Antibody Fv design against a Streptomycetaceae excisionase family protein

The target is an excisionase family DNA binding protein from Streptomycetaceae.

Target sequence: MSVMSHHGAEAAAPVLYRVTEATTVLRLSRTVIYELIRAGRLRTVTEGRTRLVPASAIADYVALLEREAGAGR

Starting Fv, with each chain numbered sequentially: VH: EVQLVESGGGVVQPGRSLRLSCAASGFTSKYHNMHWVRQAPGRGLEWVAVISYSEILKHYVDSVKGRFTISRDNSKNTLYLQMNSLRAEDTAVYFCASDGEGEYDQIEYWGQGTLVTVSS VL: DIQMTQSPSSLSASVGDRVTITCRASQSISNLLNWYQQKPGKAPNLLIFAASKLQSGVPSRFSGSGSGTEFTLTISSLQPEDFAAYYCLQDFEPPETFGQGTRLEIK

Structure prediction before any mutation:
């Protein structure tokens, strides 16, 4: 059984981020991040009352943007 | 019940160093950001620094950049503030604080504070 | 850095009065503004977050409003325990910044 590890050099990258951390990872404002969540473009999960952004949701969002750019909008 | 307990305050001379600690307990989730907030005697609140749960986000108020270092040990649920090159203006009660467990990241939980006095 | 200007700096009022305290931000902070109460010798206590959301356990006489650059905390009918210092805090972007505070005193 293998442990999934993120590309992060010295230490394993987190698999779950707080919304404020997602602003750092994606280099987007908090306003934009919340808009993406509301629009369903950035997936979140909840642990207890805490909203979290999975690393996979960030990857999926980047992939979504790449597909949209390739479509020639 | 969330509890935050600061320690390490005291009286030091200008130019010296001091390390504050904050023991955290009672959270139902580990995904909380932690802050230091200070209050000089008779003055208002001043936000000092934040460190995110994953430690990828660290920020400081300009007046302490280069002198203070925020860090955390998640295995011990402990927050630290290393304060170097202390100045008289750093004299304050230092509060450990944490965001809540809800949708927003507002500071919700507070310790009772530890006094740092910088005087010759 | 985002500057928070809080007014008034102090206020005298009587039990039963309606009180408003205002914070203005030097740039838009959306709704990411929090209000805190602090009694002498104590840690601050959260009243309102996200401009208008009442923290659990806080009496309904406290309310918050505003978005963008102008925000208001209202206490609809002062009680003896409400005489304290009040602070706004923006958490839209670091460094987070408090208003300078409002001391609410008994008349």
């Amino acid at each position: 059984m293998s442990v999934m590890s993120h590309h992060g050099a010295e230490a394993a990258a987190p698999v779950l981020y707080r919304v404020t951390e997602a602003t750092t990872v994606l280099r987007l404002s908090r306003t934009v991040i919340y808009e993406l969540i509301r629009a369903g473009r950035l997936r979140t999960v909840t642990e207890g009352r805490t909203r979290l952004v999975p690393a996979s949701a960030i990857a999926d969002y980047v992939a979504l943007l790449e597909r949209e750019a390739g479509a020639g909008r | 019940e969330v509890q935050l307990v600061e320690s390490g305050g005291g009286v030091v001379q200008p130019g010296r160093s001091l390390r504050l600690s904050c023991a955290a307990s009672g959270f139902t989730s580990k995904y909380h950001n932690m802050h230091w907030v200070r209050q000089a005697p008779g003055r208002g609140l001043e936000w000092v620094a934040v460190i995110s749960y994953s430690e990828i986000l660290k920020h400081y108020v300009d007046s302490v950049k280069g002198r203070f270092t925020i860090s955390r040990d998640n295995s011990k649920n402990t927050l630290y503030l290393q304060m170097n090159s202390l100045r008289a203006e750093d004299t304050a009660v230092y509060f450990c604080a944490s965001d809540g467990e809800g949708e927003y990241d507002q500071i919700e939980y507070w310790g009772q504070g530890t006094l740092v006095t910088v005087s010759s | 850095d985002i500057q928070m200007t809080q007014s008034p700096s102090s206020l005298s009022a009587s039990v039963g009065d309606r009180v408003t305290i205002t914070c203005r931000a030097s740039q838009s902070i959306s709704n990411l503004l929090n209000w805190y109460q602090q009694k002498p010798g104590k840690a601050p206590n959260l009243l309102i977050f996200a401009a208008s959301k009442l923290q659990s356990g806080v009496p309904s006489r406290f309310s918050g409003s505003g978005s963008g650059t102008e925000f208001t905390l209202t206490i609809s009918s002062l009680q003896p325990e409400d005489f304290a210092a009040y602070y706004c805090l923006q958490d839209f972007e670091p460094p987070e910044t408090f208003g300078q505070g409002t001391r609410l005193e008994i008349k």

All structures and binding outcomes described here are computed predictions, not measurements.

The first step makes heavy-chain substitutions Y53N in CDR-H2 and D99Q in CDR-H3. The starting design has no reliable placement on the target, so neither original residue has assignable contacts. With Y53N and D99Q, the modelled complex seems more loosely bound. The variant cannot be placed reliably either, so contacts offer no explanation, and the starting design remains the current lead.

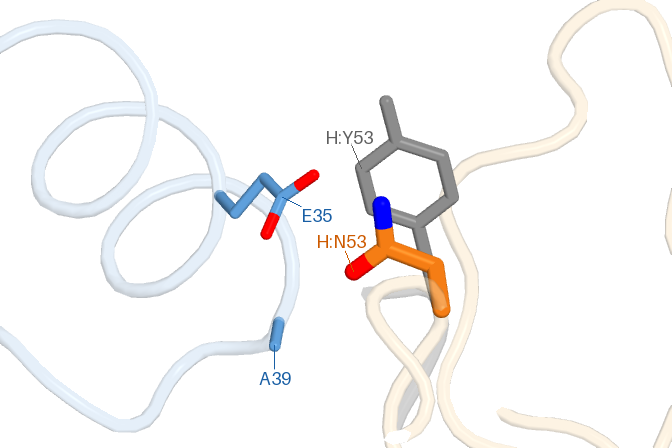
Heavy-chain Y53N near target E35 and A39, with the old binder laid onto the new pose, the old side chain in gray, the new in orange and target residues in blue. In every panel, a dashed line is a polar contact in that particular model; the text counts only contacts that most of the models share.

Step 2 makes light-chain F92Q in CDR-L3, replacing an aromatic ring, also without assignable contacts, with a polar amide. Introducing F92Q increases the binder's predicted affinity. The Fv now takes a defined position, with light-chain Q92 hydrogen bonded to target T31. That bond, which a phenylalanine side chain cannot make, may help anchor it. F92Q is carried forward.

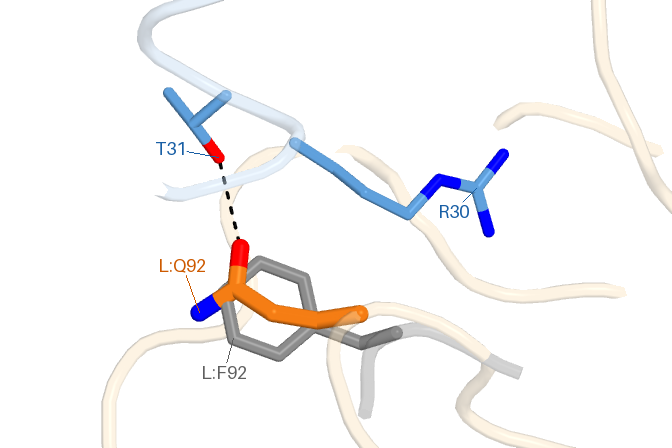
Light-chain F92Q beside target R30 and T31.

Step 3 combines heavy-chain S52A and Y104R. In the current lead, S52 in CDR-H2 rests against target E21 and hydrogen bonds to it, while Y104 in CDR-H3 lies against target Y34. The pair probably leaves the binder holding the target less tightly, according to the prediction, and is dropped. The binding position becomes uncertain. Losing the serine hydroxyl or adding positive charge near target arginines could each be responsible.

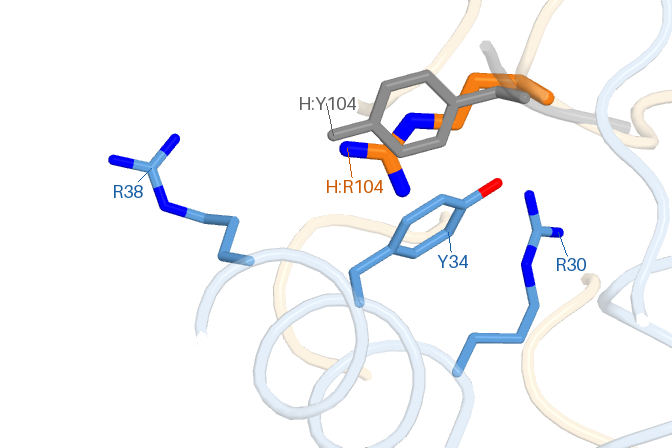
Heavy-chain Y104R with target R30, Y34 and R38.

Step 4 pairs heavy-chain N33E in CDR-H1 with light-chain Q92F. The outgoing asparagine hydrogen bonds to target T20, and the glutamine to target T31. This variant's predicted binding falls far below the current lead's, and no dependable complex emerges. Undoing step 2 could account for the lost placement by itself, so this says little about the glutamate.

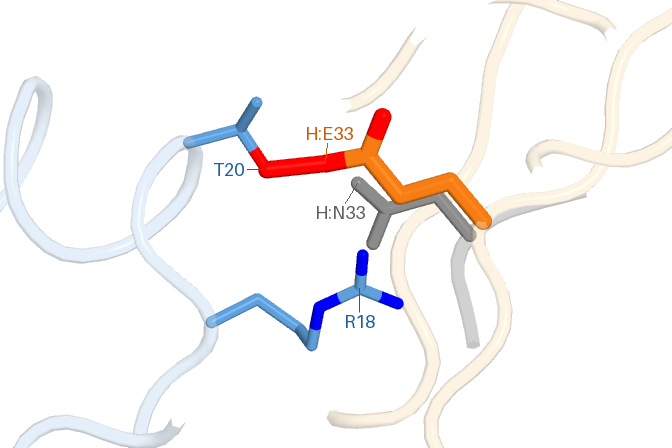
Heavy-chain N33E near target R18 and T20.

Step 5 tries heavy-chain N33T alone, again replacing the amide that bonds to target T20. N33T is flagged as probably indistinguishable from the current lead in predicted binding, and is not kept. Threonine only grazes T20, and heavy-chain D105 loses its hydrogen bond to the target V19 backbone. The asparagine's bond appears dispensable.

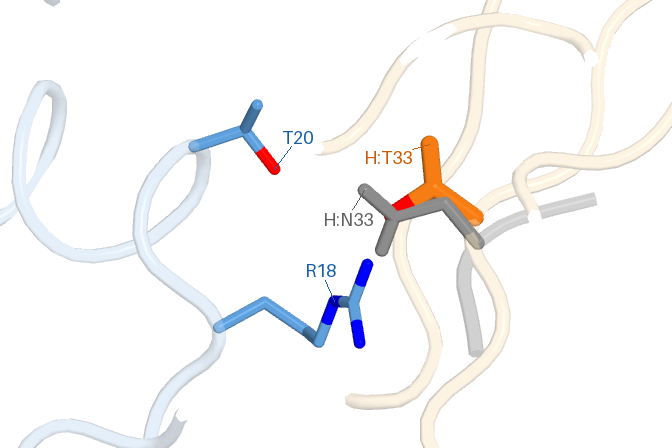
Heavy-chain N33T near target R18 and T20.

Step 6 makes heavy-chain D105E in CDR-H3 and light-chain S30G in CDR-L1. The aspartate sits against target R18 and T20, forms a salt bridge with R18, and hydrogen bonds to the V19 and T20 backbone and the T20 side chain. The serine rests on target T31. With both substitutions, the modelled complex seems more tightly bound, and both are carried forward.

Heavy-chain E105 keeps those polar bonds and now lies against target R18 and V19. Light-chain G30 hardly reaches target T31, but light-chain Q92 gains a bond to that residue's backbone. Heavy-chain Y31 loses contact with target L16, and heavy-chain G102 loses a backbone bond with target R51. The longer acid or the more flexible light-chain loop may let the Fv seat better, but their effects cannot be separated.

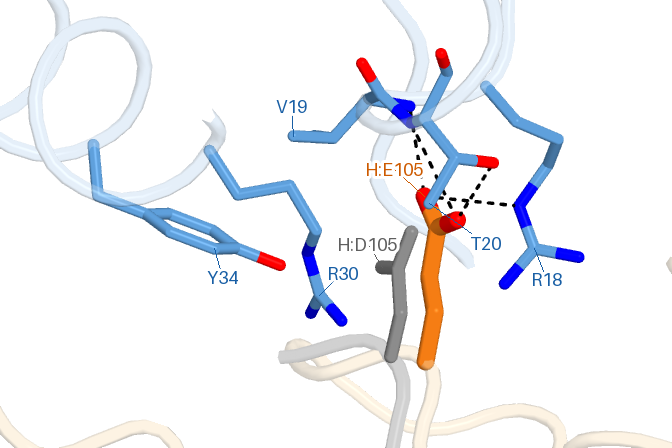
Heavy-chain D105E among target R18, V19, T20, R30 and Y34.

Step 7 makes heavy-chain I56V, trimming a CDR-H2 side chain that contacts target P14, Y17 and E21. Introducing I56V leaves predicted affinity about unchanged, and the current lead stands. Valine retains only the E21 contact, which suggests that the isoleucine's extra packing contributes little.

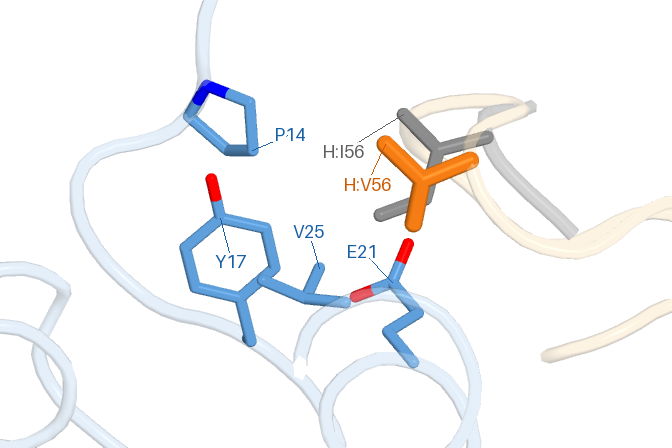
Heavy-chain I56V with target P14, Y17, E21 and V25.

Step 8 combines heavy-chain S29E and L57K. The CDR-H1 serine just brushes target E47 and T50, while the CDR-H2 leucine lies against target T20 and E21. In the prediction, the pair probably leaves the binder attached far less tightly, and it is set aside. The Fv no longer has a clear placement. Repulsion from target E47 and loss of the leucine's nonpolar packing are both plausible causes.

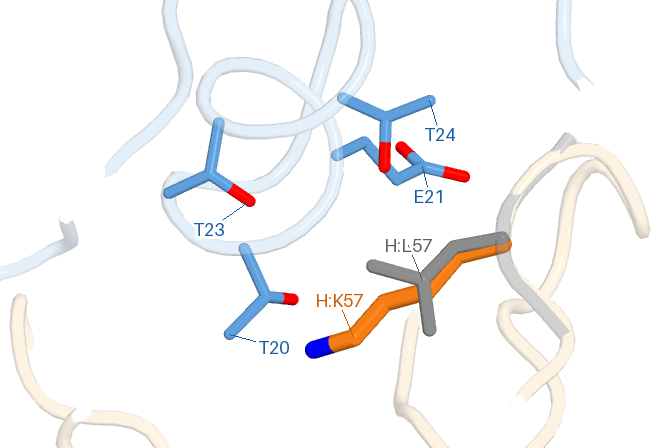
Heavy-chain L57K, laid onto the earlier design's pose, near target T20, E21, T23 and T24.

Step 9 makes heavy-chain Y31A in CDR-H1. The tyrosine contacts target R18, E47 and L52, and its backbone hydrogen bonds to R18. The Y31A variant's predicted binding underperforms the current lead's. Alanine keeps the R18 interactions but reaches neither E47 nor L52, and heavy-chain S54 and I56 come away from target P14. The large ring likely fills space that a methyl group cannot.

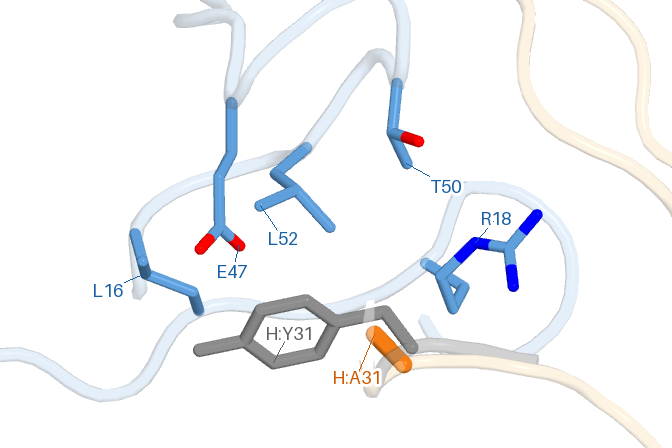
Heavy-chain Y31A with target L16, R18, E47, T50 and L52.

Step 10 reverses a CDR-H3 charge with heavy-chain E101K, where the glutamate makes only glancing contact with target R49 and T50. E101K is flagged as probably looser than the current lead in the model. Lysine is similarly peripheral, while heavy-chain Y31 trades contact with target R18 for L16. Because charges act at a distance, repulsion from target R49 is a reasonable explanation.

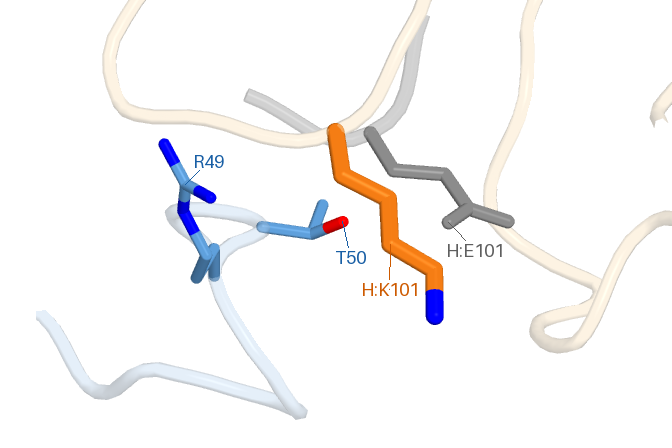
Heavy-chain E101K beside target R49 and T50.

Step 11 repeats heavy-chain I56V alongside light-chain Q92D. The isoleucine contacts target P14, Y17 and E21, and the glutamine bonds to the side chain and backbone of target T31. With I56V and Q92D, the computed complex seems more tightly bound, and both enter the current lead.

Light-chain D92 keeps the T31 bonds and adds hydrogen bonds to the target R30 backbone through its side chain and its own backbone. Heavy-chain V56 this time keeps the isoleucine's contacts and adds target T24. Heavy-chain Y31 gains a hydrogen bond to target E47, and light-chain E93 meets target S29. Since I56V alone is neutral, the aspartate is the likelier contributor, with a short carboxylate well suited to accepting bonds from backbone amides.

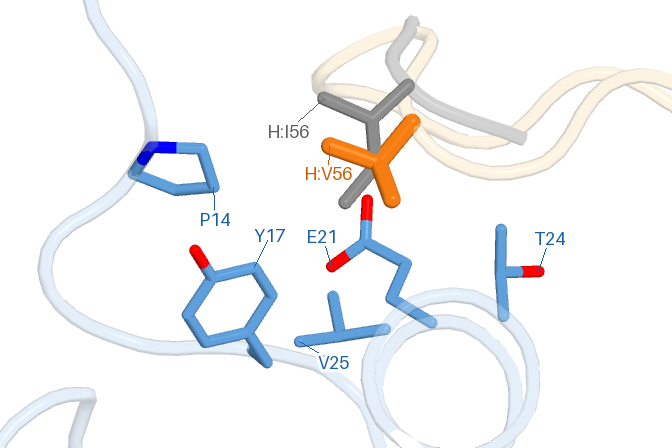
Heavy-chain I56V with target P14, Y17, E21, T24 and V25.

Step 12 makes heavy-chain S54R in CDR-H2. The serine touches target P14 and hydrogen bonds to target E21 through both its backbone and its hydroxyl. Introducing S54R decreases predicted affinity, so serine stays. Arginine gives up these contacts and lies against target V15. Although its charge complements E21, it seems too long for the close fit that serine achieves.

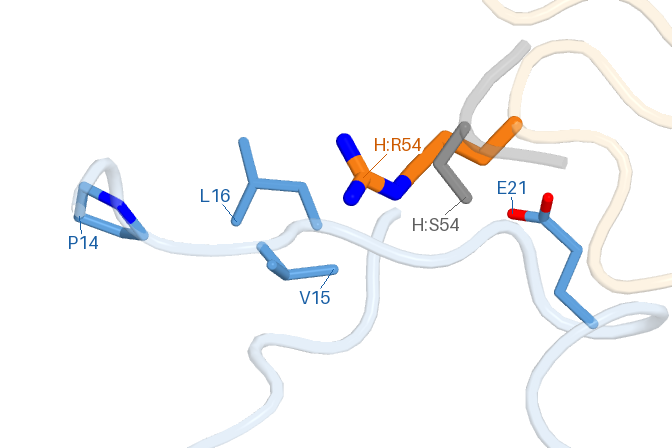
Heavy-chain S54R near target P14, V15, L16 and E21.

Step 13 combines heavy-chain S29G and Y31H. The serine scarcely contacts target T50, whereas the tyrosine nestles against target R18, E47, T50 and L52, bonding to E47 and, through its backbone, to R18. The pair probably leaves the modelled binder holding on far less tightly, and is discarded. No trustworthy placement remains. Step 9 makes the loss of tyrosine the stronger suspect, though glycine may also loosen the loop.

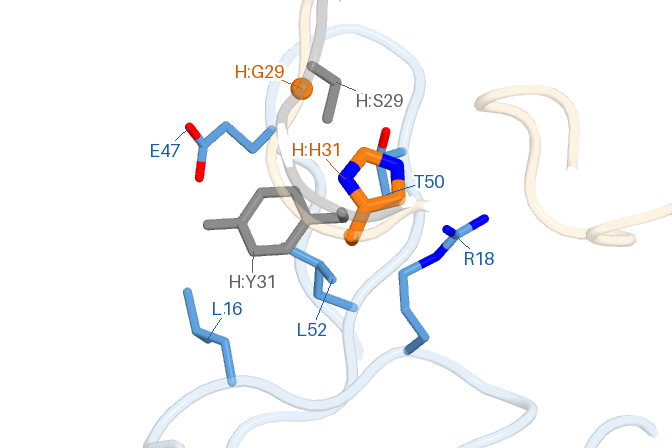
Heavy-chain Y31H and S29G, laid onto the earlier design's pose, with target L16, R18, E47, T50 and L52.

Step 14 makes light-chain D92F, replacing the aspartate that hydrogen bonds to target R30 and T31. The D92F variant is predicted to bind less well than the current lead. Phenylalanine merely rests against target S29. The bonds from light-chain I29 to target T31 and from heavy-chain Y31 to target E47 also disappear, as does heavy-chain L57's contact with target T20. As in step 2, this site appears to prefer a hydrogen bond acceptor to a nonpolar ring.

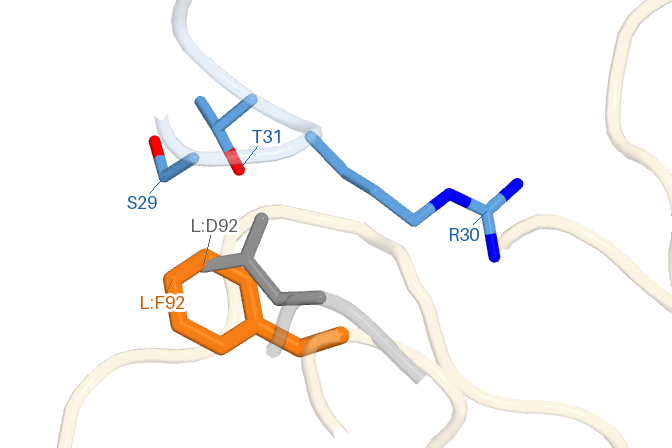
Light-chain D92F beside target S29, R30 and T31.

Step 15 pairs heavy-chain G100S in CDR-H3 with light-chain L32Q in CDR-L1. The glycine only skims target R18, and the leucine lies against target R30, T31 and Y34. The pair is flagged as probably tighter than the current lead in the prediction, and both substitutions are carried forward.

Heavy-chain S100 bonds to target R18 through its backbone, and light-chain Q32 hydrogen bonds to target R30 while still contacting R30 and Y34. The backbones of heavy-chain E101 and Y104 gain bonds to target T50 and R30, respectively. In exchange, heavy-chain N33 loses its bond to target T20, and heavy-chain V56 and E105 lose packing against target E21 and T20, respectively. The new polar bonds plausibly outweigh these losses, but neither substitution can be credited alone.

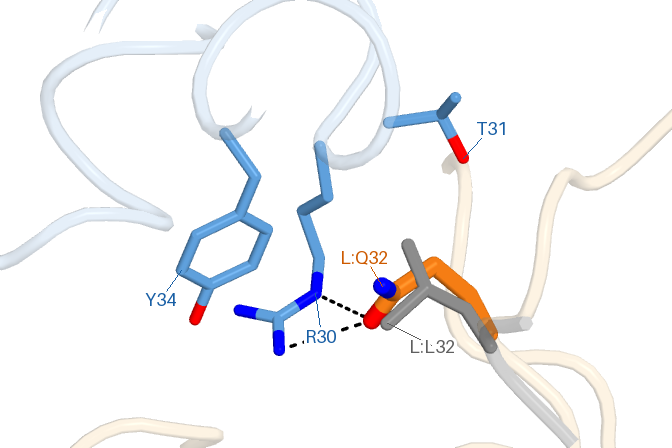
Light-chain L32Q with target R30, T31 and Y34.

Step 16 makes heavy-chain Y104W. The tyrosine leans on target Y34 and bonds to target R30 through its backbone. With Y104W, the modelled complex seems about as tightly bound, and tyrosine stays. Tryptophan preserves both interactions, although backbone bonds from heavy-chain S54 to target E21 and from heavy-chain E101 to the target T50 backbone are lost. The larger ring apparently offers no net benefit.

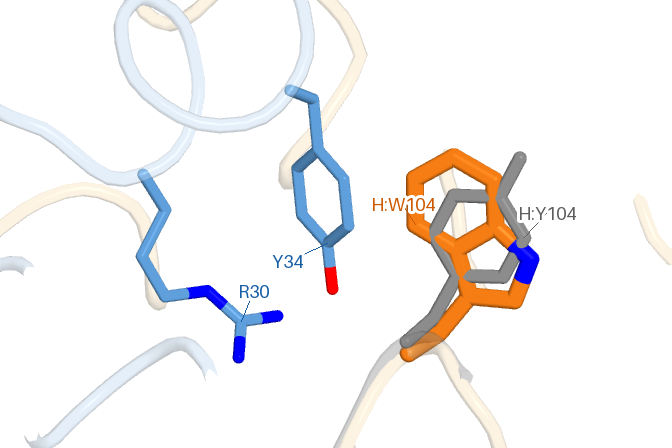
Heavy-chain Y104W beside target R30 and Y34.

Step 17 tries heavy-chain Y104Q, removing the ring that meets target Y34. Introducing Y104Q leaves predicted affinity essentially unchanged, and the current lead stands. Glutamine loses the Y34 contact but keeps the backbone bond to target R30. That arginine's salt bridge moves from heavy-chain E105 to light-chain D91, heavy-chain N33 and E105 regain contacts with target T20, and heavy-chain E101 loses its bond to the target T50 backbone. The ring seems dispensable, perhaps because its neighbors compensate.

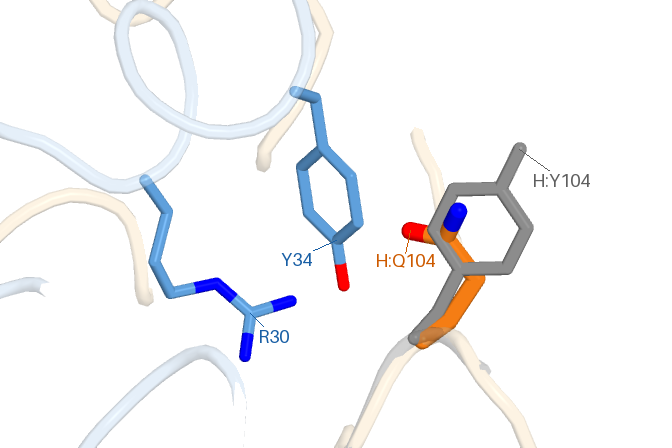
Heavy-chain Y104Q beside target R30 and Y34.

Step 18 combines heavy-chain S52Y and E101L. The serine hydrogen bonds to target E21, and the glutamate now has a salt bridge with target R49 and backbone bonds to target T50. This variant's predicted binding underperforms the current lead's by a wide margin. Tyrosine contacts target T20 and E21 but bonds to T24 instead of E21, and leucine retains only backbone bonding to the T50 side chain. Among other shifts, heavy-chain Y31 loses packing against target R18 and T50. The lost salt bridge and the added bulk in CDR-H2 may both contribute.

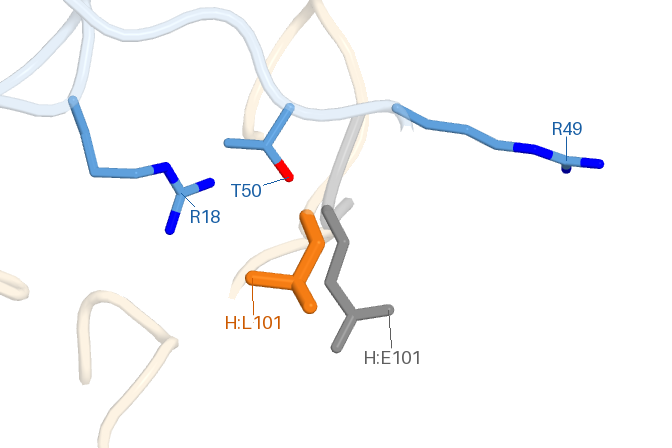
Heavy-chain E101L near target R18, R49 and T50.

The best design overall comes from step 15 and carries heavy-chain I56V, G100S and D105E with light-chain S30G, L32Q and F92D. It is predicted to bind far better than the starting Fv, though its interface is modelled with only moderate confidence.

Final sequence: VH: EVQLVESGGGVVQPGRSLRLSCAASGFTSKYHNMHWVRQAPGRGLEWVAVISYSEVLKHYVDSVKGRFTISRDNSKNTLYLQMNSLRAEDTAVYFCASDSEGEYEQIEYWGQGTLVTVSS VL: DIQMTQSPSSLSASVGDRVTITCRASQSIGNQLNWYQQKPGKAPNLLIFAASKLQSGVPSRFSGSGSGTEFTLTISSLQPEDFAAYYCLQDDEPPETFGQGTRLEIK

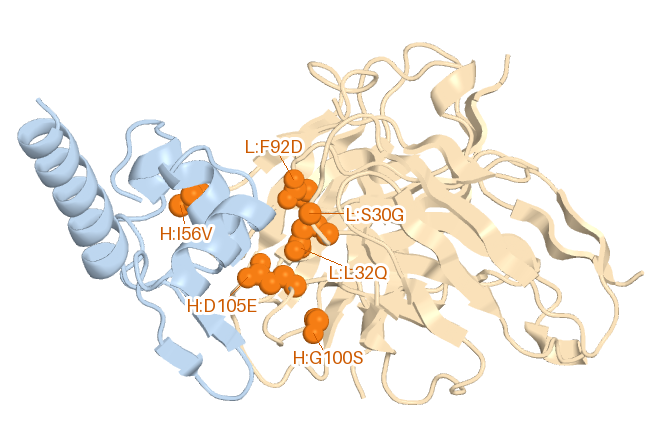
The whole final complex, with the target in pale blue, the binder in pale orange and side chains that differ from the start as orange spheres.

Against this target, the predictions favor an acidic CDR-H3 facing the arginines. Heavy-chain D99 and E105 pair with target R18, and heavy-chain E101, E103 and E105 pair with target R49, R51 and R30, respectively. They also favor a hydrogen bond acceptor at light-chain position 92, most likely aspartate, to engage target R30 and T31. Heavy-chain position 31 does best with tyrosine spanning target R18, E47, T50 and L52, and small hydroxyl side chains at heavy-chain 52 and 54 suit target E21. Heavy-chain E105 with light-chain G30, and heavy-chain S100 with light-chain Q32, are supported only as pairs.

The predictions tolerate threonine at heavy-chain 33, isoleucine or valine at 56, and tryptophan or glutamine at 104. They disfavor phenylalanine at light-chain 92 and, in the heavy chain, alanine at 31, arginine at 54 and lysine at 101. Replacing heavy-chain S52, L57 or D99 also looks risky, although those changes appear only in combination with others.